Designing an antibody Fv against a HicB-like antitoxin

The target was the HicB-like antitoxin of toxin-antitoxin system domain-containing protein from Lactobacillales.

Target sequence: MNKVYPAIFEQDTVGFGIYFPDVEGAVTQAESIPEGLVMAADALGIMLADLIEKDCPLPAPTPINEITVDKQTQFVTLVAVNLADYLKESQLDKKNVSIPHWLNVRAEKAGVNFSKTLIEALMDKLEV

Starting design, numbered sequentially along each chain: VH: EVQLVQSGAEVKKPGESLKISCKGSGYTSTPYWLGWVRQMPGKGLEWMGIILIGDSDTRYSPSFQGQVTISADKSITTAYLQWSSLKASDTAMYYCARFTHVYAFHYWGQGTLVTVSS VL: DIVMTQTPLSSPVTLGQPASISCRSSQSLVSPEGTNALSWLQQRPGQPPRLLIYDASNRASGVPDRFSGSGAGTDFTLKISRVEAEDVGVYYCMQDFHKPVTFGGGTKVEIK

The predicted pose of the binder on its target:
């Protein structure tokens, strides 16, 4: 499940400071824009997963066109992260489930990760 | 360009309170995490906790939860580490450090030596 | 808590010779973005710690190229290709992917 939030890149003398207006604590820095995009996605994923683990609602992303920046020193861009990948190593519960035999055979043949698939489906249904 | 300047060395007796400070120099509108690290004489580094400068979100290491208070005054970009009742075992060097990525330390303060003795 | 195990505890080295320090974490430090949340710190005598390496292998600004980091997952190495007198001090690995942040026990590098 991809989550997308606006990030502000603020020019510094050596590179960029990066933060998310909607996601407190998702902060990082980088010396270049390509590095910054990687670090921003990682910071976003870590902090969104922290919210899920604390049973807190995810903040609504602010539309990018509503973000005000200082055009001399800042720009805004969208950053996407697959939140489910950041939840794999958190505390896990086990559930016993039944699935139709024909579906199980096809899923196994296709190499489906059942746990990841279930997590993504639940997140989608819960609108998380 | 970013500097963290800590308050001066302290000599205290057991049972006394203490509040030490870490002031960031250099202006930025970007929020950042600032952490406190203890180093006991001749020992390694121990993470105590962190606070988000710009918001009062504070997180403690389990070993230090309830033992100290971490706070900040964002108007002067200053973080604090506070004890209500010092013990001799609190004798240590205390560092503040600023995070460059969510939890990764980049800039360190010069340290504040706290000595607690009868 | 993630245990960070450093070896050796002490590394006496002849000037100009290489030094190698190992750090092992009790759990993987690889993020989904492919970063390794492993840093190396240097603490010279009487000084605060200083960042040398982040993301397992990236040198921080101003760090000489004789310092290199390698490894992924659970096993990491810091190498100094040619030890200089200024490299004396204690070196710590640190992980910040799992809560709480934890440090290795430190490796003292000294000139013999």
């Amino acid at each position: 499940m991809n989550k997308v939030y606006p990030a502000i890149f603020e020019q510094d003398t050596v590179g960029f400071g990066i933060y998310f207006p909607d996601v407190e604590g998702a902060v990082t820095q980088a010396e270049s824009i390509p590095e910054g995009l990687v670090m921003a996605a990682d910071a976003l994923g870590i902090m969104l997963a922290d919210l899920i683990e604390k049973d807190c609602p995810l903040p609504a992303p602010t539309p990018i066109n509503e973000i005000t920046v200082d055009k001399q020193t800042q720009f805004v861009t969208l950053v996407a992260v697959n939140l489910a990948d950041y939840l794999k190593e958190s505390q896990l519960d086990k559930k016993n489930v039944s699935i139709p035999h024909w579906l199980n055979v096809r899923a196994e043949k296709a190499g489906v990760n059942f746990s990841k698939t279930l997590i993504e489906a639940l997140m989608d249904k819960l609108e998380v | 360009e970013v500097q963290l300047v800590q308050s001066g060395a302290e000599v205290k007796k057991p049972g006394e309170s203490l509040k030490i400070s870490c002031k960031g120099s250099g202006y930025t509108s970007t929020p950042y995490w600032l952490g406190w690290v203890r180093q006991m004489p001749g020992k390694g580094l121990e993470w105590m906790g962190i606070i988000l400068i710009g918001d009062s979100d504070t997180r403690y290491s389990p070993s230090f939860q309830g033992q100290v208070t971490i706070s900040a005054d964002k108007s002067i970009t200053t973080a604090y580490l506070q004890w209500s009742s010092l013990k001799a075992s609190d004798t240590a060097m205390y560092y503040c450090a600023r995070f460059t990525h969510v939890y990764a330390f980049h800039y360190w303060g010069q340290g504040t030596l706290v000595t607690v003795s009868s | 808590d993630i245990v960070m195990t450093q070896t050796p505890l002490s590394s006496p080295v002849t000037l100009g010779q290489p030094a190698s320090i190992s750090c092992r974490s009790s759990q993987s430090l690889v993020s989904p973005e492919g970063t390794n949340a492993l840093s190396w710190l240097q603490q010279r005598p009487g000084q605060p710690p200083r960042l040398l390496i982040y993301d397992a292998s990236n040198r921080a600004s101003g760090v000489p190229d004789r310092f290199s980091g390698s490894g992924a997952g659970t096993d990491f190495t810091l190498k100094i290709s040619r030890v200089e007198a200024e490299d004396v001090g204690v070196y710590y690995c640190m992980q910040d992917f799992h809560k709480p942040v934890t440090f290795g026990g430190g490796t003292k590098v000294e000139i013999k």

All structures and effects on binding here were computed predictions, not measurements.

1. The first variant combined heavy-chain Y32Q with light-chain S31N, F97W and K99R. The original aromatics grazed target V27 and E89, the serine hydrogen-bonded to D42, and the lysine formed a salt bridge with D50. Prediction placed the variant far below the start, which remained the working design. No reliable pose emerged to show which mutation was responsible.

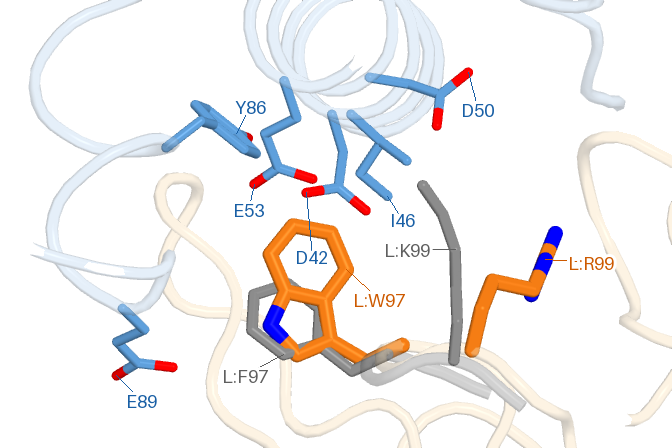
Light-chain K99R and F97W overlaid on the earlier pose near target D50 and E89, with old side chains gray, new ones orange and target residues blue. The close-ups each come from a single predicted structure, whose polar contacts are dashed; the text follows the consensus of the predictions, so the two can differ.

2. Heavy-chain T100D and V102S altered CDR-H3, where the threonine's backbone bonded to target T28 and Q29, and the valine bonded to V27 and rested against A43 and M47. Modelled binding seemed much weaker, with no dependable pose. Added charge and polarity may have suited this partly hydrophobic patch poorly.

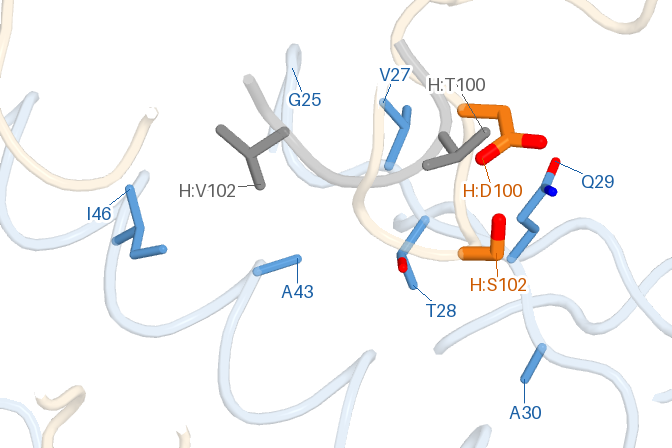
Heavy-chain T100D and V102S overlaid on the earlier pose near target T28, Q29 and A43.

3. Heavy-chain S29G and light-chain S31R replaced serines hydrogen-bonded to target E10 and D42, respectively. Once they were introduced, the predicted interaction weakened. Neither new residue held a contact, and the pose shifted. Arginine could complement D42 in charge but was perhaps too long for the site.

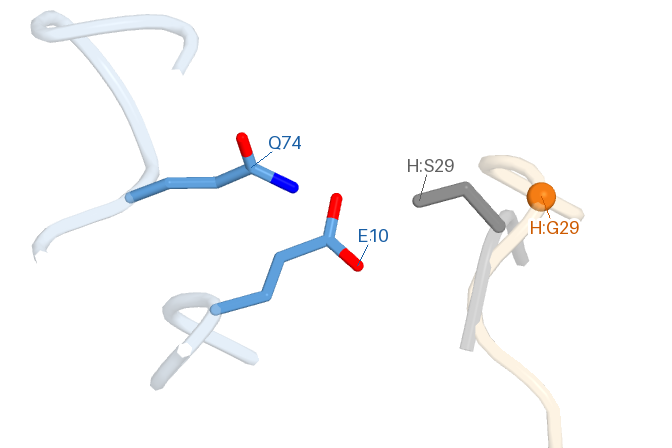
Heavy-chain S29G near target E10 and Q74.

4. Heavy-chain L52V shortened a CDR-H2 residue lying against target E24 and G25, while light-chain F97I replaced a ring grazing E89. The variant was predicted to bind far less strongly than the working design. Its pose was uncertain, though valine may have lacked leucine's reach.

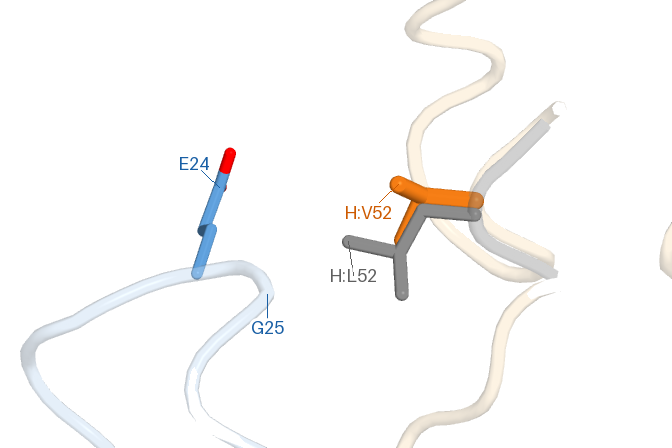
Heavy-chain L52V overlaid on the earlier pose near target E24 and G25.

5. Heavy-chain S29R and P31G changed CDR-H1 residues that bonded to target E10 and leaned on Y19, respectively. The working design remained by far the better predicted binder. No convincing pose formed; a bulky arginine or a more flexible backbone might have unsettled the loop.

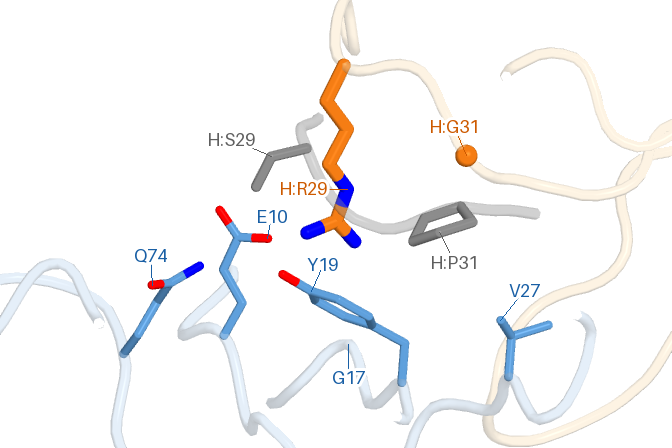
Heavy-chain S29R and P31G overlaid on the earlier pose near target E10 and Y19.

6. Heavy-chain S29N came with light-chain S28N, S61K and H98F. Heavy-chain S29 had bonded to target E10; light-chain S28 and H98 grazed target E89, and light-chain S61 had no lasting contact. The variant was expected to track the working design closely and was not kept. Heavy-chain N29 engaged target E10 more fully, but light-chain K99 lost its salt bridge, so gains and losses may have cancelled.

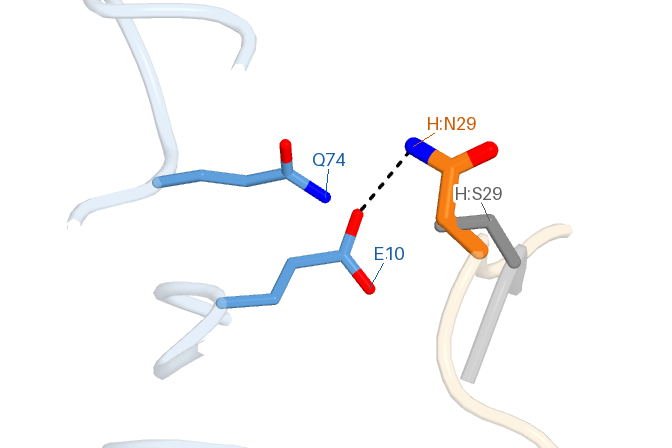
Heavy-chain S29N near target E10 and Q74.

7. Heavy-chain T30M and D55K replaced a threonine touching target E10 and Y19 and an aspartate beside the similarly charged E24. Prediction placed the pair level with the working design, which stayed. Methionine lay against target G17 and Y19, and lysine formed a salt bridge with E24, perhaps offsetting the lost hydrogen bond to E10.

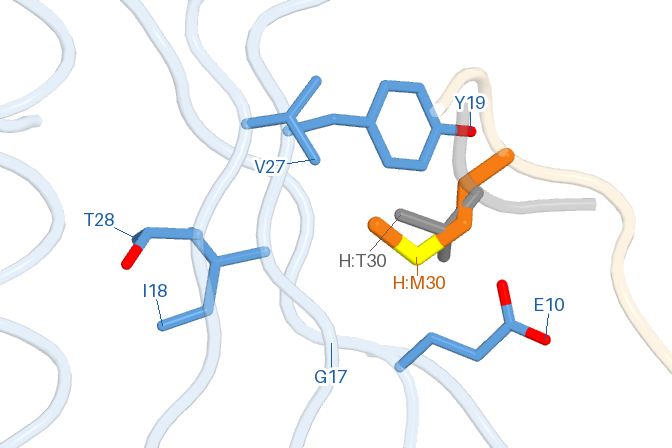
Heavy-chain T30M near target E10, G17 and Y19.

8. Heavy-chain D55E and H101N joined light-chain P32F and K99F. The aspartate had adjoined target E24, the histidine bonded to T28 and D42, the proline rested on D85 and Y86, and the lysine paired with D50. Modelled binding seemed weaker. The antibody adopted a different pose, around target I67 to F75, suggesting that the mutations together disfavored the original fit.

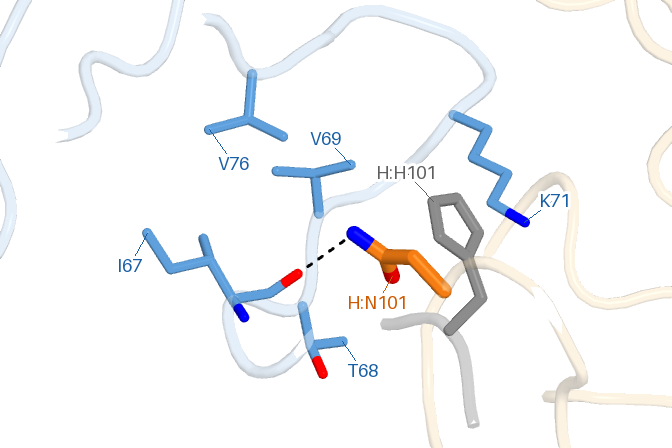
Heavy-chain H101N near target I67 and K71, with the old binder overlaid on the new pose.

9. Heavy-chain T100Y and light-chain K99L replaced the threonine bonded to target T28 and Q29 and the CDR-L3 lysine paired with D50. The predicted interaction strengthened, and both mutations entered the working design. Tyrosine lay against target T28 and Q29, leucine grazed K88, and light-chain H98 settled against that same lysine. Added packing may have outweighed the lost salt bridge, but neither mutation was tested alone.

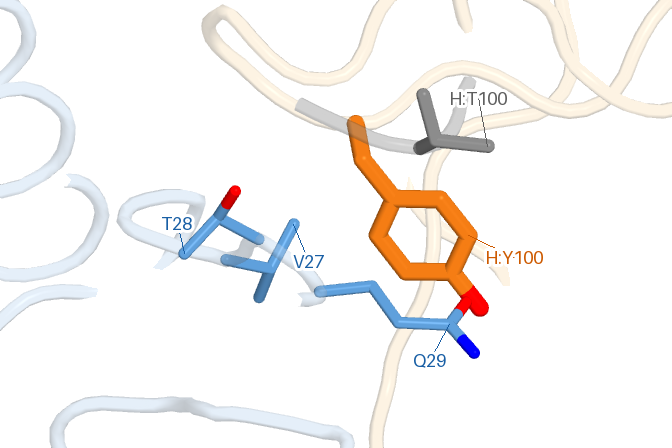
Heavy-chain T100Y near target V27, T28 and Q29.

10. Heavy-chain Y100T and Y103T removed CDR-H3 rings that both touched target Q29, the former also T28. This variant was predicted to bind less strongly than the working design. Heavy-chain T100 only skimmed the target, while T103 met target M39. The smaller side chains probably covered the surface less well.

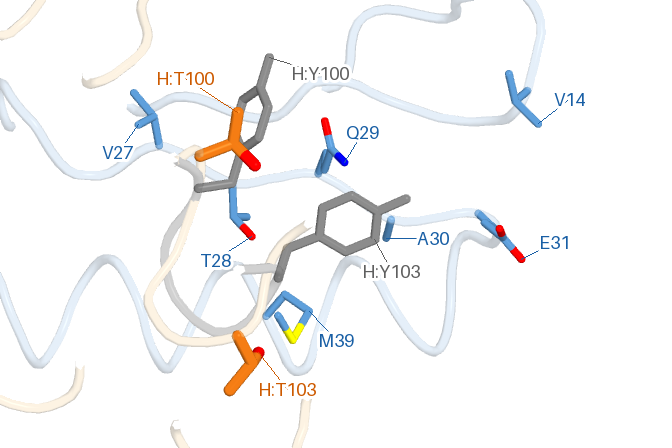
Heavy-chain Y100T and Y103T near target T28, Q29 and M39.

11. Heavy-chain T30Y, D55K and R59Q accompanied light-chain L99G. The threonine had contacted target E10, G17 and Y19, the aspartate neighbored E24, the arginine paired with D50 near K54, and the leucine grazed K88. The working design was matched in predicted binding, and stayed. Tyrosine covered the threonine's patch and lysine touched target E24, while glutamine made only faint contact and glycine none. New packing and reduced repulsion may have balanced the lost bonds.

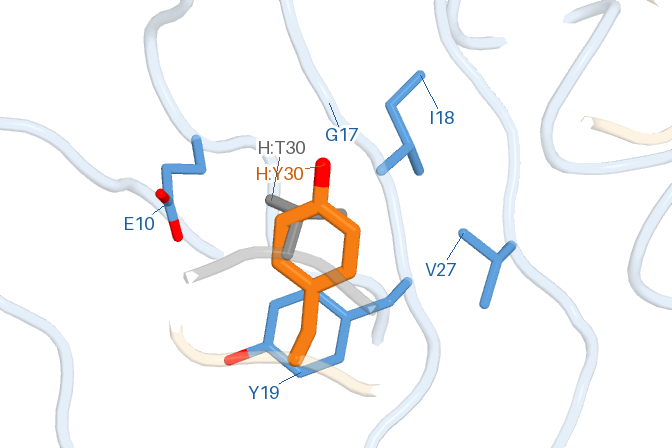
Heavy-chain T30Y near target E10, G17 and Y19.

12. Heavy-chain S29D, P31W and Y100T came with light-chain D55Y. The old residues had respectively bonded to target E10, leaned on Y19, covered T28 and Q29, and grazed M39. The variant was expected to underperform the working design greatly. No trustworthy pose emerged; repulsion from target E10 or crowding at Y19 were plausible causes.

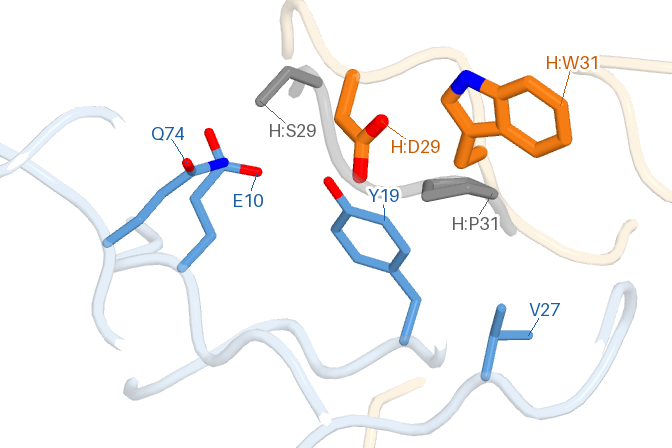
Heavy-chain S29D and P31W overlaid on the earlier pose near target E10 and Y19.

13. Heavy-chain P31A, Y100T and H106T joined light-chain A60F in CDR-L2. The proline had touched target Y19 and the tyrosine T28 and Q29; the others held no lasting contact. Prediction placed the variant far above the working design, and it took over that role. Alanine retained target Y19, both threonines hydrogen-bonded to Q29, and phenylalanine reached V14. Heavy-chain T28 bonded to target E10 as heavy-chain S29 and T30 let go. Pairing hydroxyls with an amide and covering a hydrophobic valine probably helped, although no mutation could be credited individually.

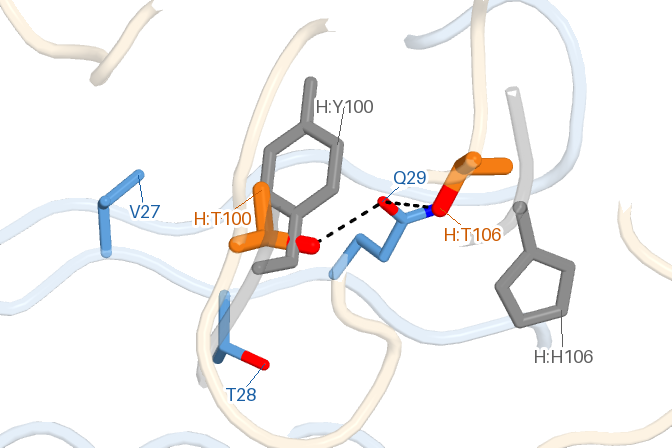
Heavy-chain Y100T and H106T near target V27, T28 and Q29.

14. Heavy-chain H101N and Y103G accompanied light-chain P32Y and F60A. The histidine had nestled among target V27, A43, I46 and M47, and the tyrosine engaged Q29 to E31 and E35. The proline touched target D85 and Y86, and the phenylalanine V14. Modelled binding seemed far weaker, without a reliable pose. Removing three rings likely stripped away important packing.

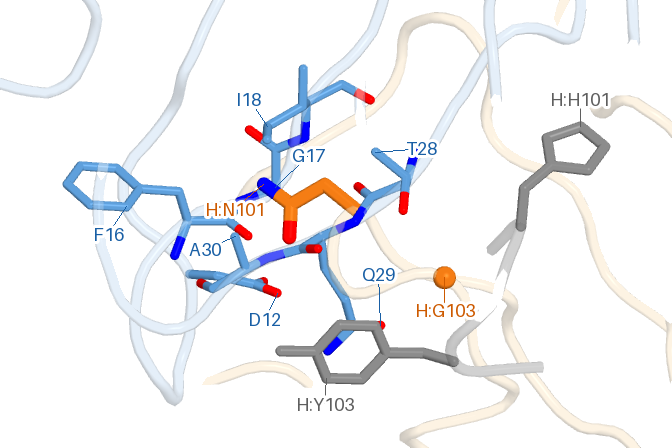
Heavy-chain H101N and Y103G overlaid on the earlier pose near target T28, Q29 and A30.

15. Heavy-chain R59H, R98Y and V102L came with light-chain S61F. The arginines had formed salt bridges with target D50 and D12, the valine touched M39, and the serine contacted V14 and E31. With these mutations, the predicted interaction weakened sharply. The pose was unresolved, leaving lost charge pairing and crowding as possible explanations.

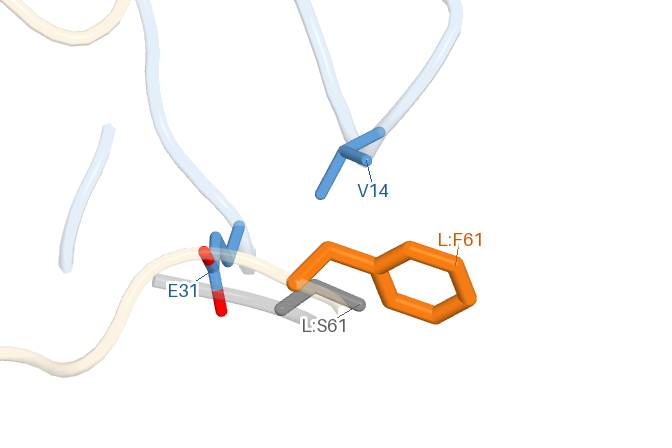
Light-chain S61F overlaid on the earlier pose near target V14 and E31.

16. Heavy-chain R59K and light-chain S61Y replaced the arginine paired with target D50 and the serine against V14 and E31. The variant was predicted to bind far less strongly. Neither replacement held a contact, and heavy-chain Y103 and Y107 lost hydrogen bonds to target E31 and V14. Since variant 11 had tolerated losing the arginine, tyrosine's bulk was the likelier cause, though the interface had since changed.

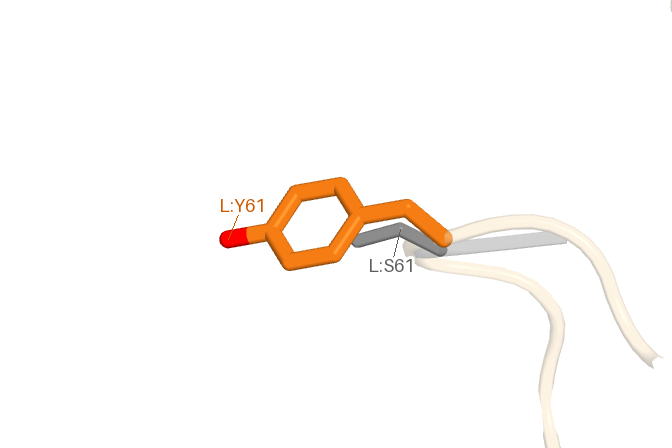
Light-chain S61Y, with the old binder overlaid on the new pose.

Variant 13 was the best overall, predicted to bind far more strongly than the start. It carried heavy-chain P31A and H106T and light-chain A60F and K99L, with heavy-chain position 100 back at threonine.

Final design: VH: EVQLVQSGAEVKKPGESLKISCKGSGYTSTAYWLGWVRQMPGKGLEWMGIILIGDSDTRYSPSFQGQVTISADKSITTAYLQWSSLKASDTAMYYCARFTHVYAFTYWGQGTLVTVSS VL: DIVMTQTPLSSPVTLGQPASISCRSSQSLVSPEGTNALSWLQQRPGQPPRLLIYDASNRFSGVPDRFSGSGAGTDFTLKISRVEAEDVGVYYCMQDFHLPVTFGGGTKVEIK

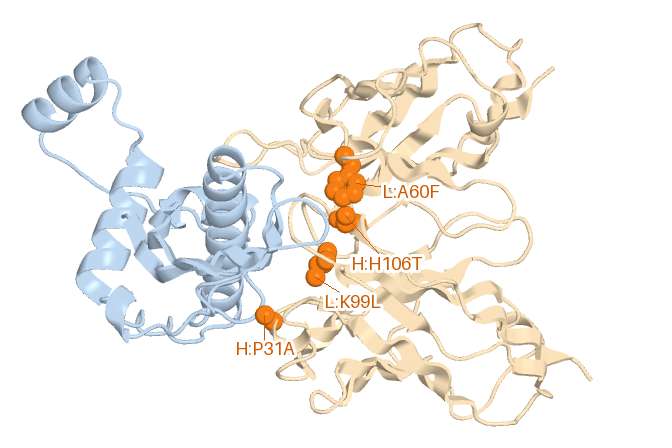
The final complex, with the target pale blue, the binder pale orange and side chains differing from the start as orange spheres.

The predictions favored an interface centered on heavy-chain CDR-H3: small hydroxyl side chains at 100 and 106 for target Q29, histidine at 101 against the hydrophobic patch, tyrosine at 103 for target E31 and E35, and arginine at 98 for target D12. Around it, they favored a compact heavy-chain residue 31 against target Y19, leucine at heavy-chain 52, serine at light-chain 31 for target D42, and an aromatic at light-chain 60 over target V14. A salt bridge from light-chain 99 appeared dispensable.

They disfavored variants that stripped rings from heavy-chain 101 or 103, put acids at heavy-chain 29 or 100, or placed large aromatics at heavy-chain 31 or light-chain 32 or 61. Because every variant combined mutations, each positional preference remained an inference.